Engineer: The target is a bacterial GrpB family protein: MTLHLSAYSEAWPAHFETMKEALLQLFPEEARAIEHVGSTAVPGLIAKPVIDIFMAVSPFRKVEFYEERLQSEGYHYVPTGMTERYLLSSHTPEGVWTHNLHVLPYSPDFLLRNEILFRNYLRKNPDLIQEYNRLKKHLSSMPLASLEDYTRAKTGFIQQVVDKARKACGLPRQNVWTMEIEEA

The starting design is a 71-residue minibinder: MRRKLTKKDIKLLLEVVRENREDLGKPADILEKFLKENPGATFQDFEAVLDTYFGSPEIIMQKFDKKKKAQ

Predicted structure:
Amino acid sequence: MTLHLSAYSEAWPAHFETMKEALLQLFPEEARAIEHVGSTAVPGLIAKPVIDIFMAVSPFRKVEFYEERLQSEGYHYVPTGMTERYLLSSHTPEGVWTHNLHVLPYSPDFLLRNEILFRNYLRKNPDLIQEYNRLKKHLSSMPLASLEDYTRAKTGFIQQVVDKARKACGLPRQNVWTMEIEEA
Amino acid sequence: MRRKLTKKDIKLLLEVVRENREDLGKPADILEKFLKENPGATFQDFEAVLDTYFGSPEIIMQKFDKKKKAQ
């Protein structure tokens, strides 16, 4: 069942910090970085109320290691077929989707990932936050026939913000598709 | 609680993914593999896979809903 967009909640950072503390207790030697990402990580941005977390680890163990330890926090493994990172989703006992946890190998450039650059840039740019809010509201009200335009418009906005963020850091442009998916 | 994908749901989702392969690119292969290999998965599991890839989740699910209603 798809969750709808909610106004930004001041509780979302606290929900992240609570889970971060649990993750540090479960993985005290493995967790090298734990970051709140996605739209819930940007104050003032409308979002589905699911907390997205990147946990960069060293060493990067087999998925069973994480799944066994994360059961107590309501997580189950979602088998994406990816070998370079794992996705686990948490739900309340009532079945309410609360967190997505991405477990990935730590690297020295972890904080230069486009998802983190995007978050940081939006946090510093309130006019872009409001532009993204307007885009999300507009796209969520569109008829089904416009959905391909929806995907392209959302990706286009993300690409523009990431381009600006990377330029501000002295980094070359990177196609946001090729980071996560190859071009068709 | 969490609603499982039926065999009919999986068939329709595979059709949607295949019909949109050019827009999806490499993720289309990953989504097909997920659907074929995880018959016990829920809609929320599939949405979480979609959320891993930029720009995809809402359009695929809305196309699925449209196709399901046309049945």
């Amino acid at each position: 069942m798809t969750l709808h967009l909610s106004a930004y909640s001041e509780a979302w950072p606290a929900h992240f910090e609570t889970m971060k503390e649990a993750l540090l207790q479960l993985f005290p030697e493995e967790a090298r970085a734990i970051e709140h990402v996605g739209s819930t990580a940007v104050p003032g941005l409308i979002a589905k109320p699911v907390i997205d977390i990147f946990m960069a680890v060293s060493p990067f163990r087999k998925v069973e290691f994480y799944e066994e330890r994360l059961q107590s926090e309501g997580y189950h493994y979602v088998p994406t077929g990816m070998t370079e990172r794992y996705l686990l989703s948490s739900h309340t006992p009532e079945g309410v989707w609360t967190h997505n946890l991405h477990v990935l190998p730590y690297s020295p450039d972890f904080l230069l990932r486009n998802e983190i650059l995007f978050r940081n840039y939006l946090r510093k740019n309130p006019d872009l936050i409001q532009e993204y809010n307007r885009l999300k509201k507009h796209l969520s009200s569109m008829p089904l026939a416009s959905l391909e335009d929806y995907t392209r418009a959302k990706t286009g906005f993300i690409q523009q913000v990431v381009d600006k963020a990377r330029k501000a850091c002295g980094l070359p442009r990177q196609n946001v598709w090729t980071m996560e998916i190859e071009e068709a | 609680m969490r609603r499982k994908l039926t065999k009919k749901d999986i068939k329709l989702l595979l059709e949607v993914v295949r019909e949109n392969r050019e827009d999806l690119g490499k993720p289309a292969d990953i989504l097909e593999k997920f659907l074929k290999e995880n018959p016990g998965a829920t809609f929320q599991d599939f949405e979480a896979v979609l959320d891993t890839y930029f720009g995809s989740p809402e359009i695929i699910m809305q196309k699925f809903d449209k196709k399901k209603k046309a049945q």

Where does it sit?

Analyst: All structures and binding outcomes here are computed predictions, not measurements. The binder's third helix lies against target strands bearing His76, His91 and His102, beside loop residue Trp97. Its fourth helix meets a helical target region that mixes hydrophobic Leu144 and Leu147 with charged Glu148 and Lys154. We call the best design so far the template, and every change is made to that binder.

Engineer: Would Asp45Leu hurt how the binder sticks?

Analyst: Yes, it's predicted to hurt badly. Asp45, in the third helix, hydrogen-bonds to target His76. Leucine cannot, and the design has no reliable placement, which suggests this polar contact matters.

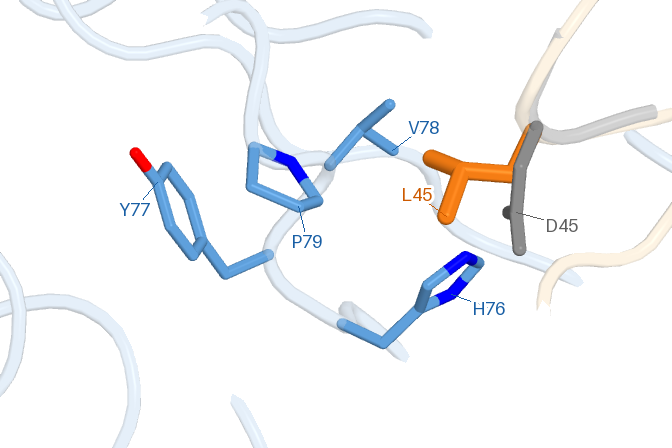
Asp45Leu laid onto the template's pose, with the old side chain gray, the new one orange, and target residues, including His76 and Val78, blue. Dashes in these pictures mark polar contacts in a single prediction; the text goes by what most predictions agree on, which may be fewer bonds.

Engineer: Is Arg2Lys + Gln44His + Ala48Glu + Phe54Ile bad news for binding?

Analyst: Yes, very bad news in the prediction. In the template, Arg2 and Gln44 meet target His91, Ala48 rests on Trp97, and Phe54 touches Ile158 and Val176. No dependable pose remains. A charge in alanine's small space may be costly, but the changes can't be separated.

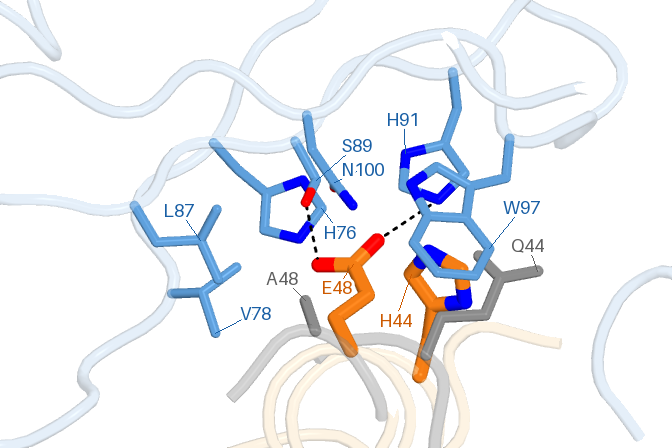
Ala48Glu and Gln44His near target His91 and Trp97.

Engineer: Does Arg2Thr strengthen the binder's hold?

Analyst: No, predicted binding gets weaker. Arg2, in the opening loop, lies against target His91. Threonine may be too short to reach, though the new pose is too uncertain to tell.

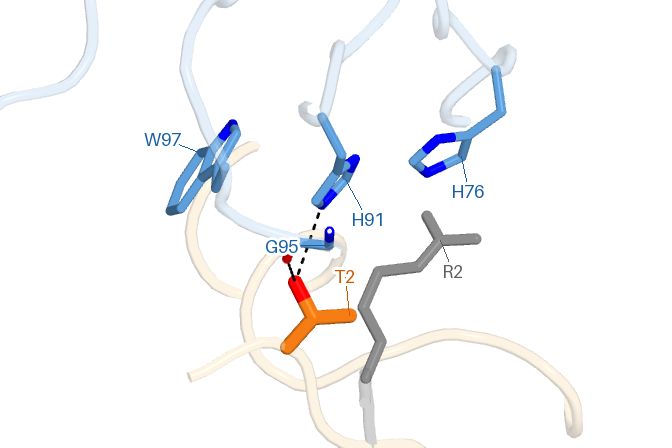
Arg2Thr near target His91 and Gly95.

Engineer: Summarise the consequence of Phe46Leu + Ala48Ile + Thr52Ala + Ile59Val.

Analyst: Reduced binding is predicted, with no clear placement. Binder Phe46 has no steady partner, but Ala48 touches target Trp97, Thr52 touches His102, and Ile59 touches Leu147 and Thr151. Enlarging the alanine while trimming those last two side chains may spoil the fit.

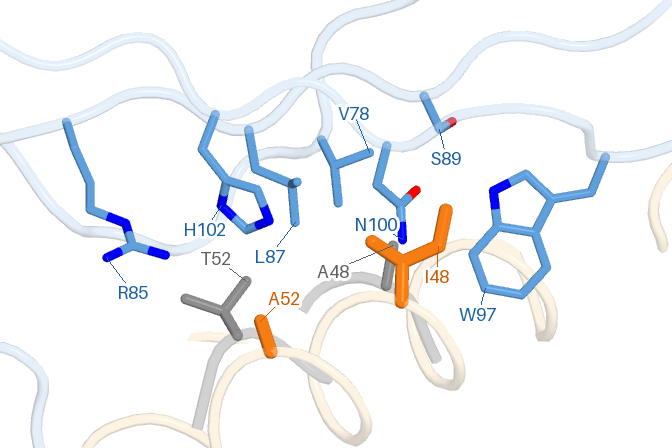
Ala48Ile and Thr52Ala near target Trp97 and His102.

Engineer: Thinking about Glu58Asp. Worth it?

Analyst: Probably, yes. A gain is predicted, and this becomes the template. The fourth-helix acid keeps its salt bridge to target Lys154, while binder Pro27 and Tyr53 lose contact with target Ile181. A shorter acid may give up less freedom in forming the bridge, but the contacts alone don't explain the gain.

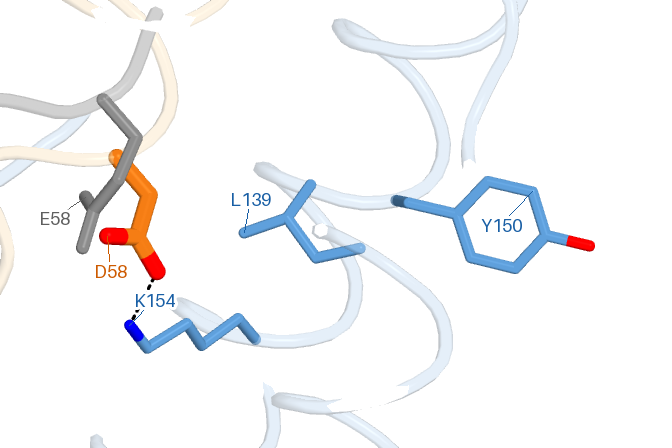
Glu58Asp near target Tyr150 and Lys154.

Engineer: After Asp23Glu + Pro27Lys + Ala48Ile + Lys66Glu, does the binder attach better?

Analyst: No, it's expected to attach less well. Glu23 sits near target Glu148, where like charges may repel. Glu66 loses the lysine's contacts with target Met142, Leu144 and Leu147. Lys27 reaches target Glu180 and Ile48 adds target Ser89, but the binder shifts and its Asp58 salt bridge breaks.

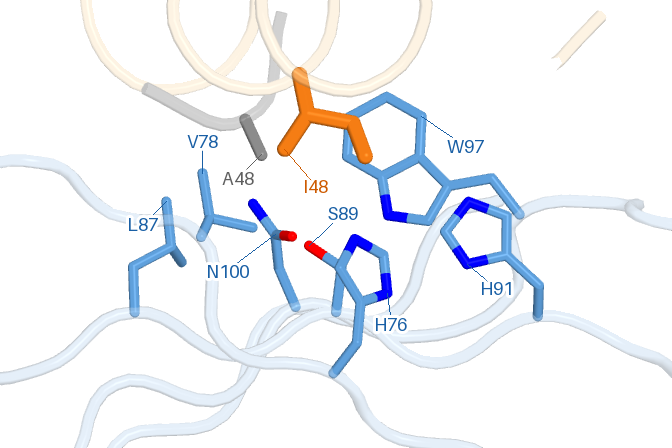
Ala48Ile near target Ser89 and Trp97.

Engineer: Would Arg2Lys + Asp23Val + Asn38Val + Asp58Phe hurt?

Analyst: Yes, it's predicted to hurt greatly, leaving no trustworthy pose. Binder Arg2 rests on target His91, while Asp23 and Asn38 only graze the target. Phenylalanine cannot replace Asp58's salt bridge to target Lys154, a plausible contributor.

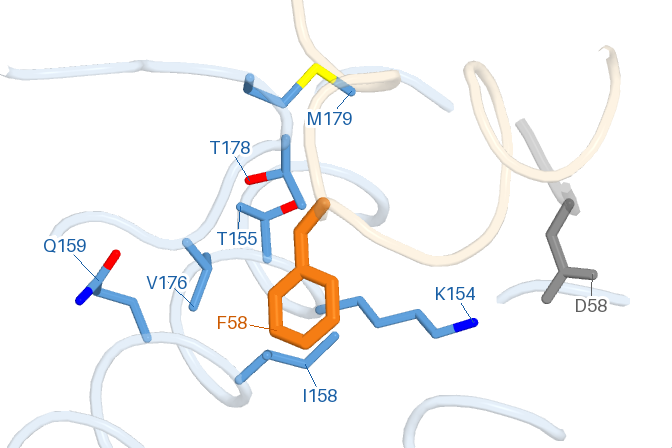
Asp58Phe laid onto the template's pose near target Lys154 and Ile158.

Engineer: Is Arg2Lys + Gln44Arg + Asp45Arg + Asp51Asn bad news?

Analyst: Yes, a large loss is predicted, and placement becomes uncertain. The third helix gives up the acids that pair with target His76 and Lys48, plus the glutamine bonded to His91. This histidine and lysine surface probably suits acids better than arginines.

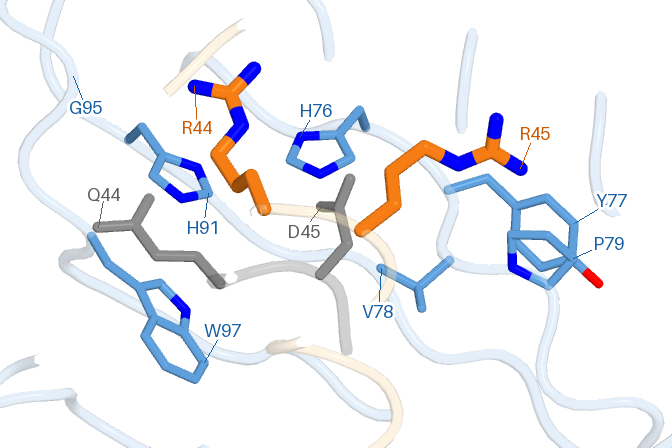
Gln44Arg and Asp45Arg near target His76 and His91.

Engineer: Does Gln44Tyr + Glu47Gln + Ile59Met + Gln62Asp strengthen the hold?

Analyst: No, modelled binding gets much weaker. Tyr44 touches target His91, Val96 and Trp97 but lacks the hydrogen bond to His91. Gln47 stays on target Trp97, and Met59 adds Tyr150. Asp62 loses the glutamine's packing against target Leu139 and Leu147, so a short acid may suit that hydrophobic patch poorly.

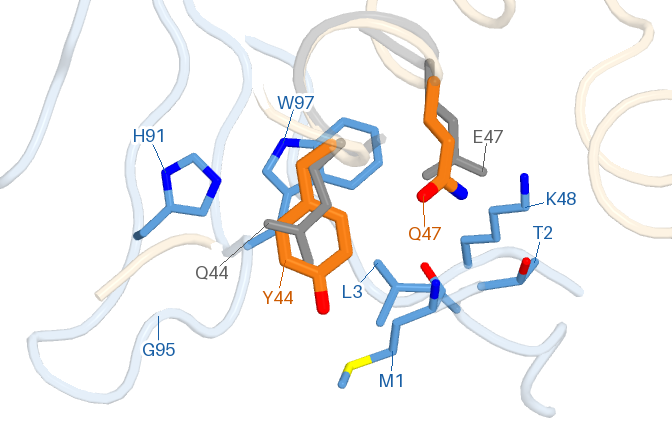
Gln44Tyr and Glu47Gln near target His91 and Trp97.

Engineer: Summarise the consequence of Gln44Asn + Thr52Leu + Tyr53Phe + Phe54Pro.

Analyst: Enhanced binding is predicted, and all four changes enter the template. Asn44 keeps the hydrogen bond to target His91. Leu52 trades target His102 for Thr80 and Leu87, while binder Val49 leaves Thr80. In the following loop, Phe53 has no steady partner, and Pro54 settles against target Trp177, which the old phenylalanine only brushed. Better hydrophobic fit and a stiffer loop may both contribute.

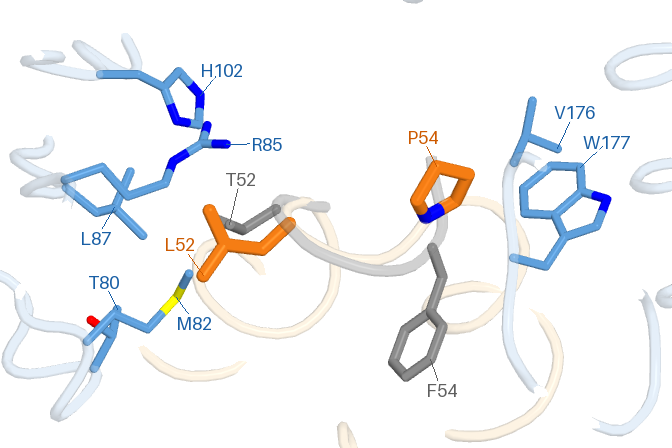
Thr52Leu and Phe54Pro near target Thr80, Leu87 and Trp177.

Engineer: Is Met1Ser + Leu24Lys + Ile59Val + Lys66Gly worth it?

Analyst: Probably not; binding is predicted to fall sharply, with no settled pose. In the template, Met1 bonds to target Glu94 through the backbone, and Leu24 has no steady target contact. Ile59 covers target Leu147 and Glu148, and Lys66 covers Leu144. Shrinking both may remove packing, and glycine may loosen the fourth helix.

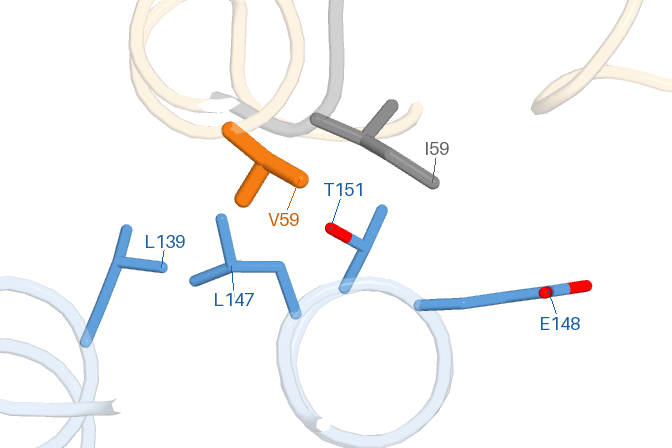
Ile59Val near target Leu147 and Glu148.

Engineer: After Asn44Arg + Glu47Phe + Leu52Met + Lys63Glu, does it attach better?

Analyst: No, far less well in the prediction. Arg44 hydrogen-bonds to the backbone of target Gly95 instead of to His91. Phe47 adds target Met1, and Met52 reaches Met82 and Arg85, but binder Ala48 leaves target Trp97. Lys63Glu replaces a salt bridge to target Glu148 with a like charge, which may help outweigh the new contacts.

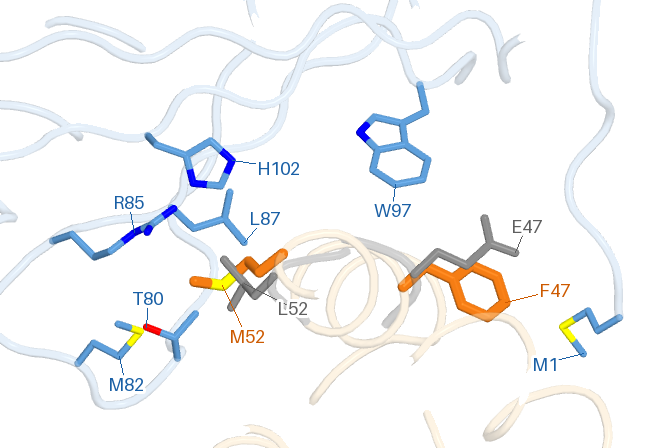
Leu52Met and Glu47Phe near target Met82, Leu87 and Trp97.

Engineer: Would Leu24Phe + Asn44Ser + Ala48Ile + Pro54Asp hurt?

Analyst: Yes, it's predicted to hurt severely. Ser44 still bonds to target His91, while Phe24, Ile48 and Asp54 find target Leu147, Val78 and Lys154, respectively. But the binder moves, pulling its Glu47 off target Trp97 and its Leu52 off Leu87. The new contacts seem to come at the expense of the original seating.

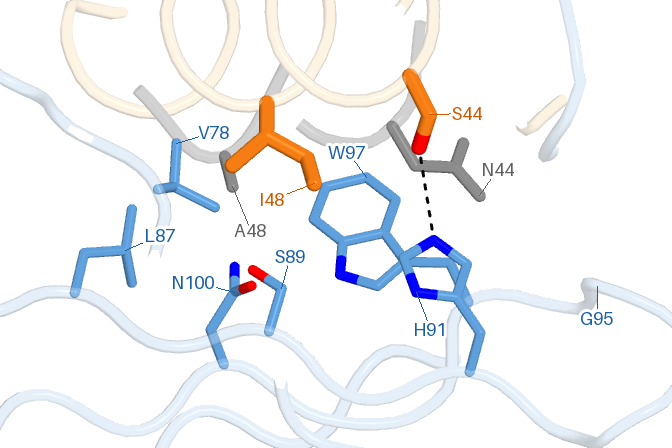
Ala48Ile and Asn44Ser near target Val78, His91 and Trp97.

Engineer: Is Glu22Ile + Pro27Arg + Asp45Val + Asp58Glu bad news?

Analyst: Yes, computed binding drops steeply, and the pose is unresolved. Binder positions 22 and 27 have no steady partners in the template. Valine cannot make Asp45's bond to target His76, and Glu58 restores the longer acid opposite Lys154. Both echo the earlier single changes.

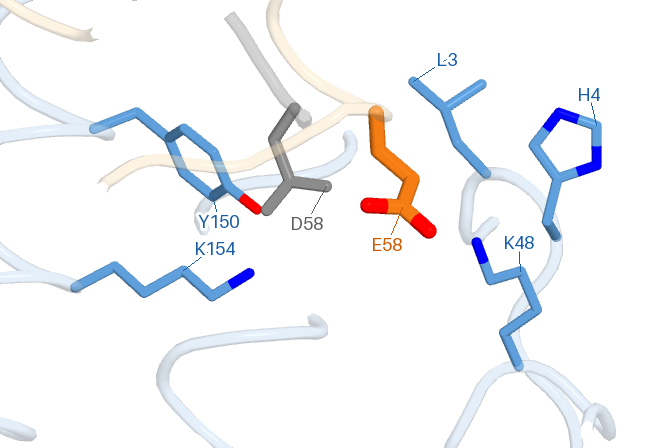
Asp58Glu laid onto the template's pose near target Lys48 and Lys154.

Engineer: Does Asn44Ser + Ala48Ile + Pro54Arg + Asp58Glu strengthen the hold?

Analyst: No, predicted binding weakens. Arg54 pairs with target Glu180, and Glu58 switches from target Lys154 to Lys48. Ser44 keeps target His91 and Ile48 adds Val78, but the binder slides again, losing the same Glu47 and Leu52 contacts. Every Ile48 design has shifted or lacked a clear pose, hinting at crowding, though that change never appears alone.

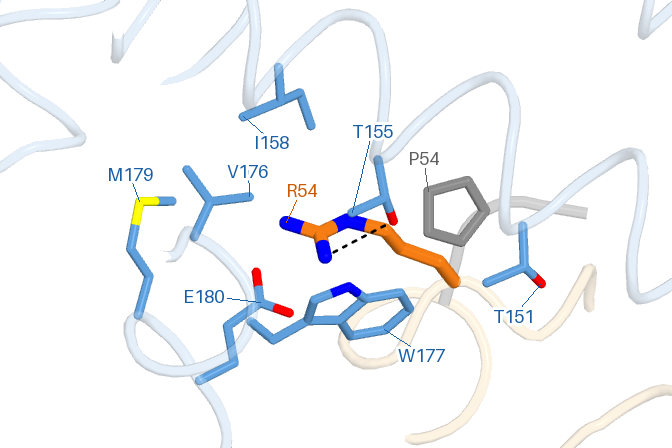
Pro54Arg, with the old binder laid onto the new pose, near target Thr155, Ile158 and Glu180.

Engineer: Summarise the consequence of Asn20Leu + Glu22Ser + Phe34Tyr + Gln62Phe.

Analyst: Enhanced binding is predicted, making this the template. Leu20 and Ser22, in the first helix, make little or no target contact, and Tyr34 keeps the second helix against target Val78 and Pro79. Phe62 spreads across target Leu144, Leu147 and Glu148, where glutamine met only Leu147. An aromatic ring on those leucines is a plausible benefit, though not isolated. Binder Leu24 also gains target Trp177, while binder Ile59 and Lys66 leave the leucines.

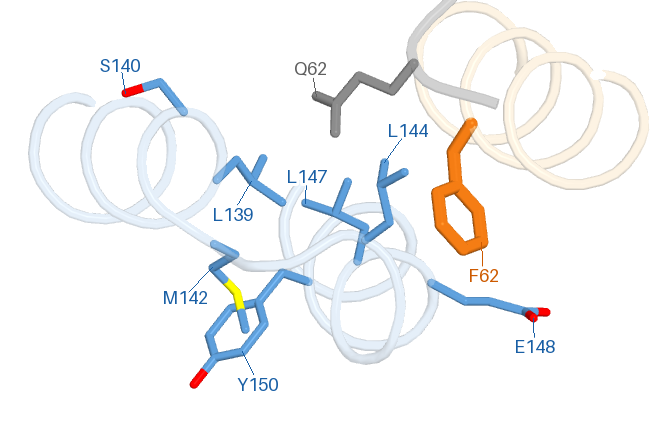
Gln62Phe near target Leu144, Leu147 and Glu148.

Engineer: Thinking about Ile30Leu + Asp51Met + Phe53Gln + Met61His. Worth it?

Analyst: Probably not; a large fall is predicted, without a reliable pose. Binder Ile30 rests on target Met82, while Phe53 and Met61 only skim the target. Methionine cannot keep Asp51's salt bridge to target Lys48, a likely cost.

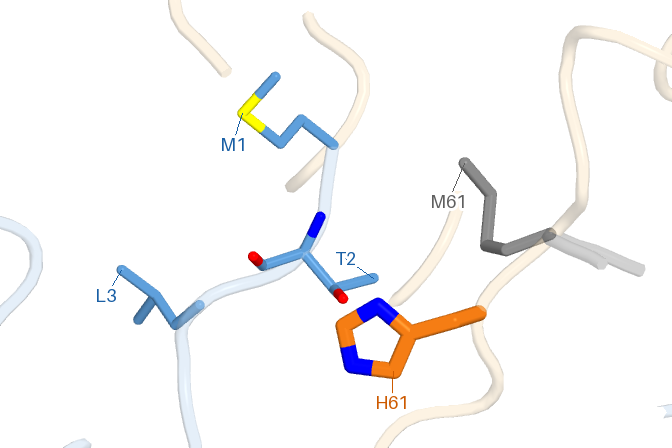
Met61His laid onto the template's pose near target Met1, Thr2 and Leu3.

Engineer: Which design is best overall?

Analyst: The one carrying Asn20Leu + Glu22Ser + Phe34Tyr + Gln44Asn + Thr52Leu + Tyr53Phe + Phe54Pro + Glu58Asp + Gln62Phe. It is predicted to bind far better than the start, with a confidently modelled interface: MRRKLTKKDIKLLLEVVRELRSDLGKPADILEKYLKENPGATFNDFEAVLDLFPGSPDIIMFKFDKKKKAQ

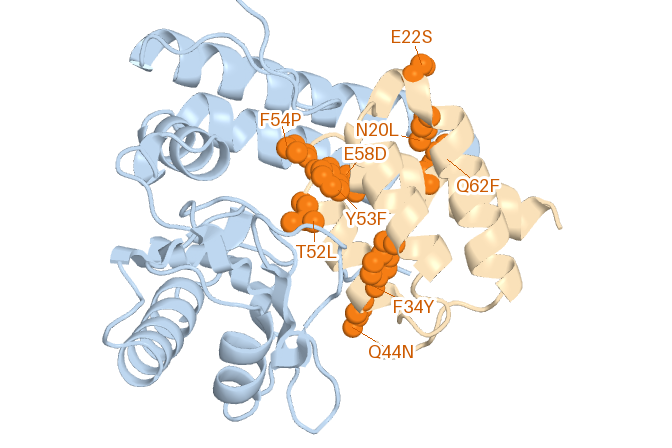
The final complex, with the target pale blue, the binder pale orange, and side chains that differ from the start as orange spheres.

Engineer: What does this target want from a binder?

Analyst: The predictions favor well-placed acids: binder Asp45 at target His76, Glu47 and Asp51 at Lys48, Asp58 at Lys154, and Asp23 at Arg152. They also favor keeping binder Lys63 opposite target Glu148 and binder Arg2 against His91. Only Arg2, Asp45 and Asp58 are supported by single changes; the rest is inferred from contacts and grouped changes.

For packing, they favor a small Ala48 and a compact amide, Asn44, beside target Trp97, an aromatic residue 34 on target Val78 and Pro79, Pro54 against the target loop around Val176, and Phe62 over target Leu144 and Leu147, with binder Ile59 alongside. They argue against removing the paired charges, enlarging position 48 or trimming the fourth helix's contact face, and against adding contacts that pull the third helix out of place.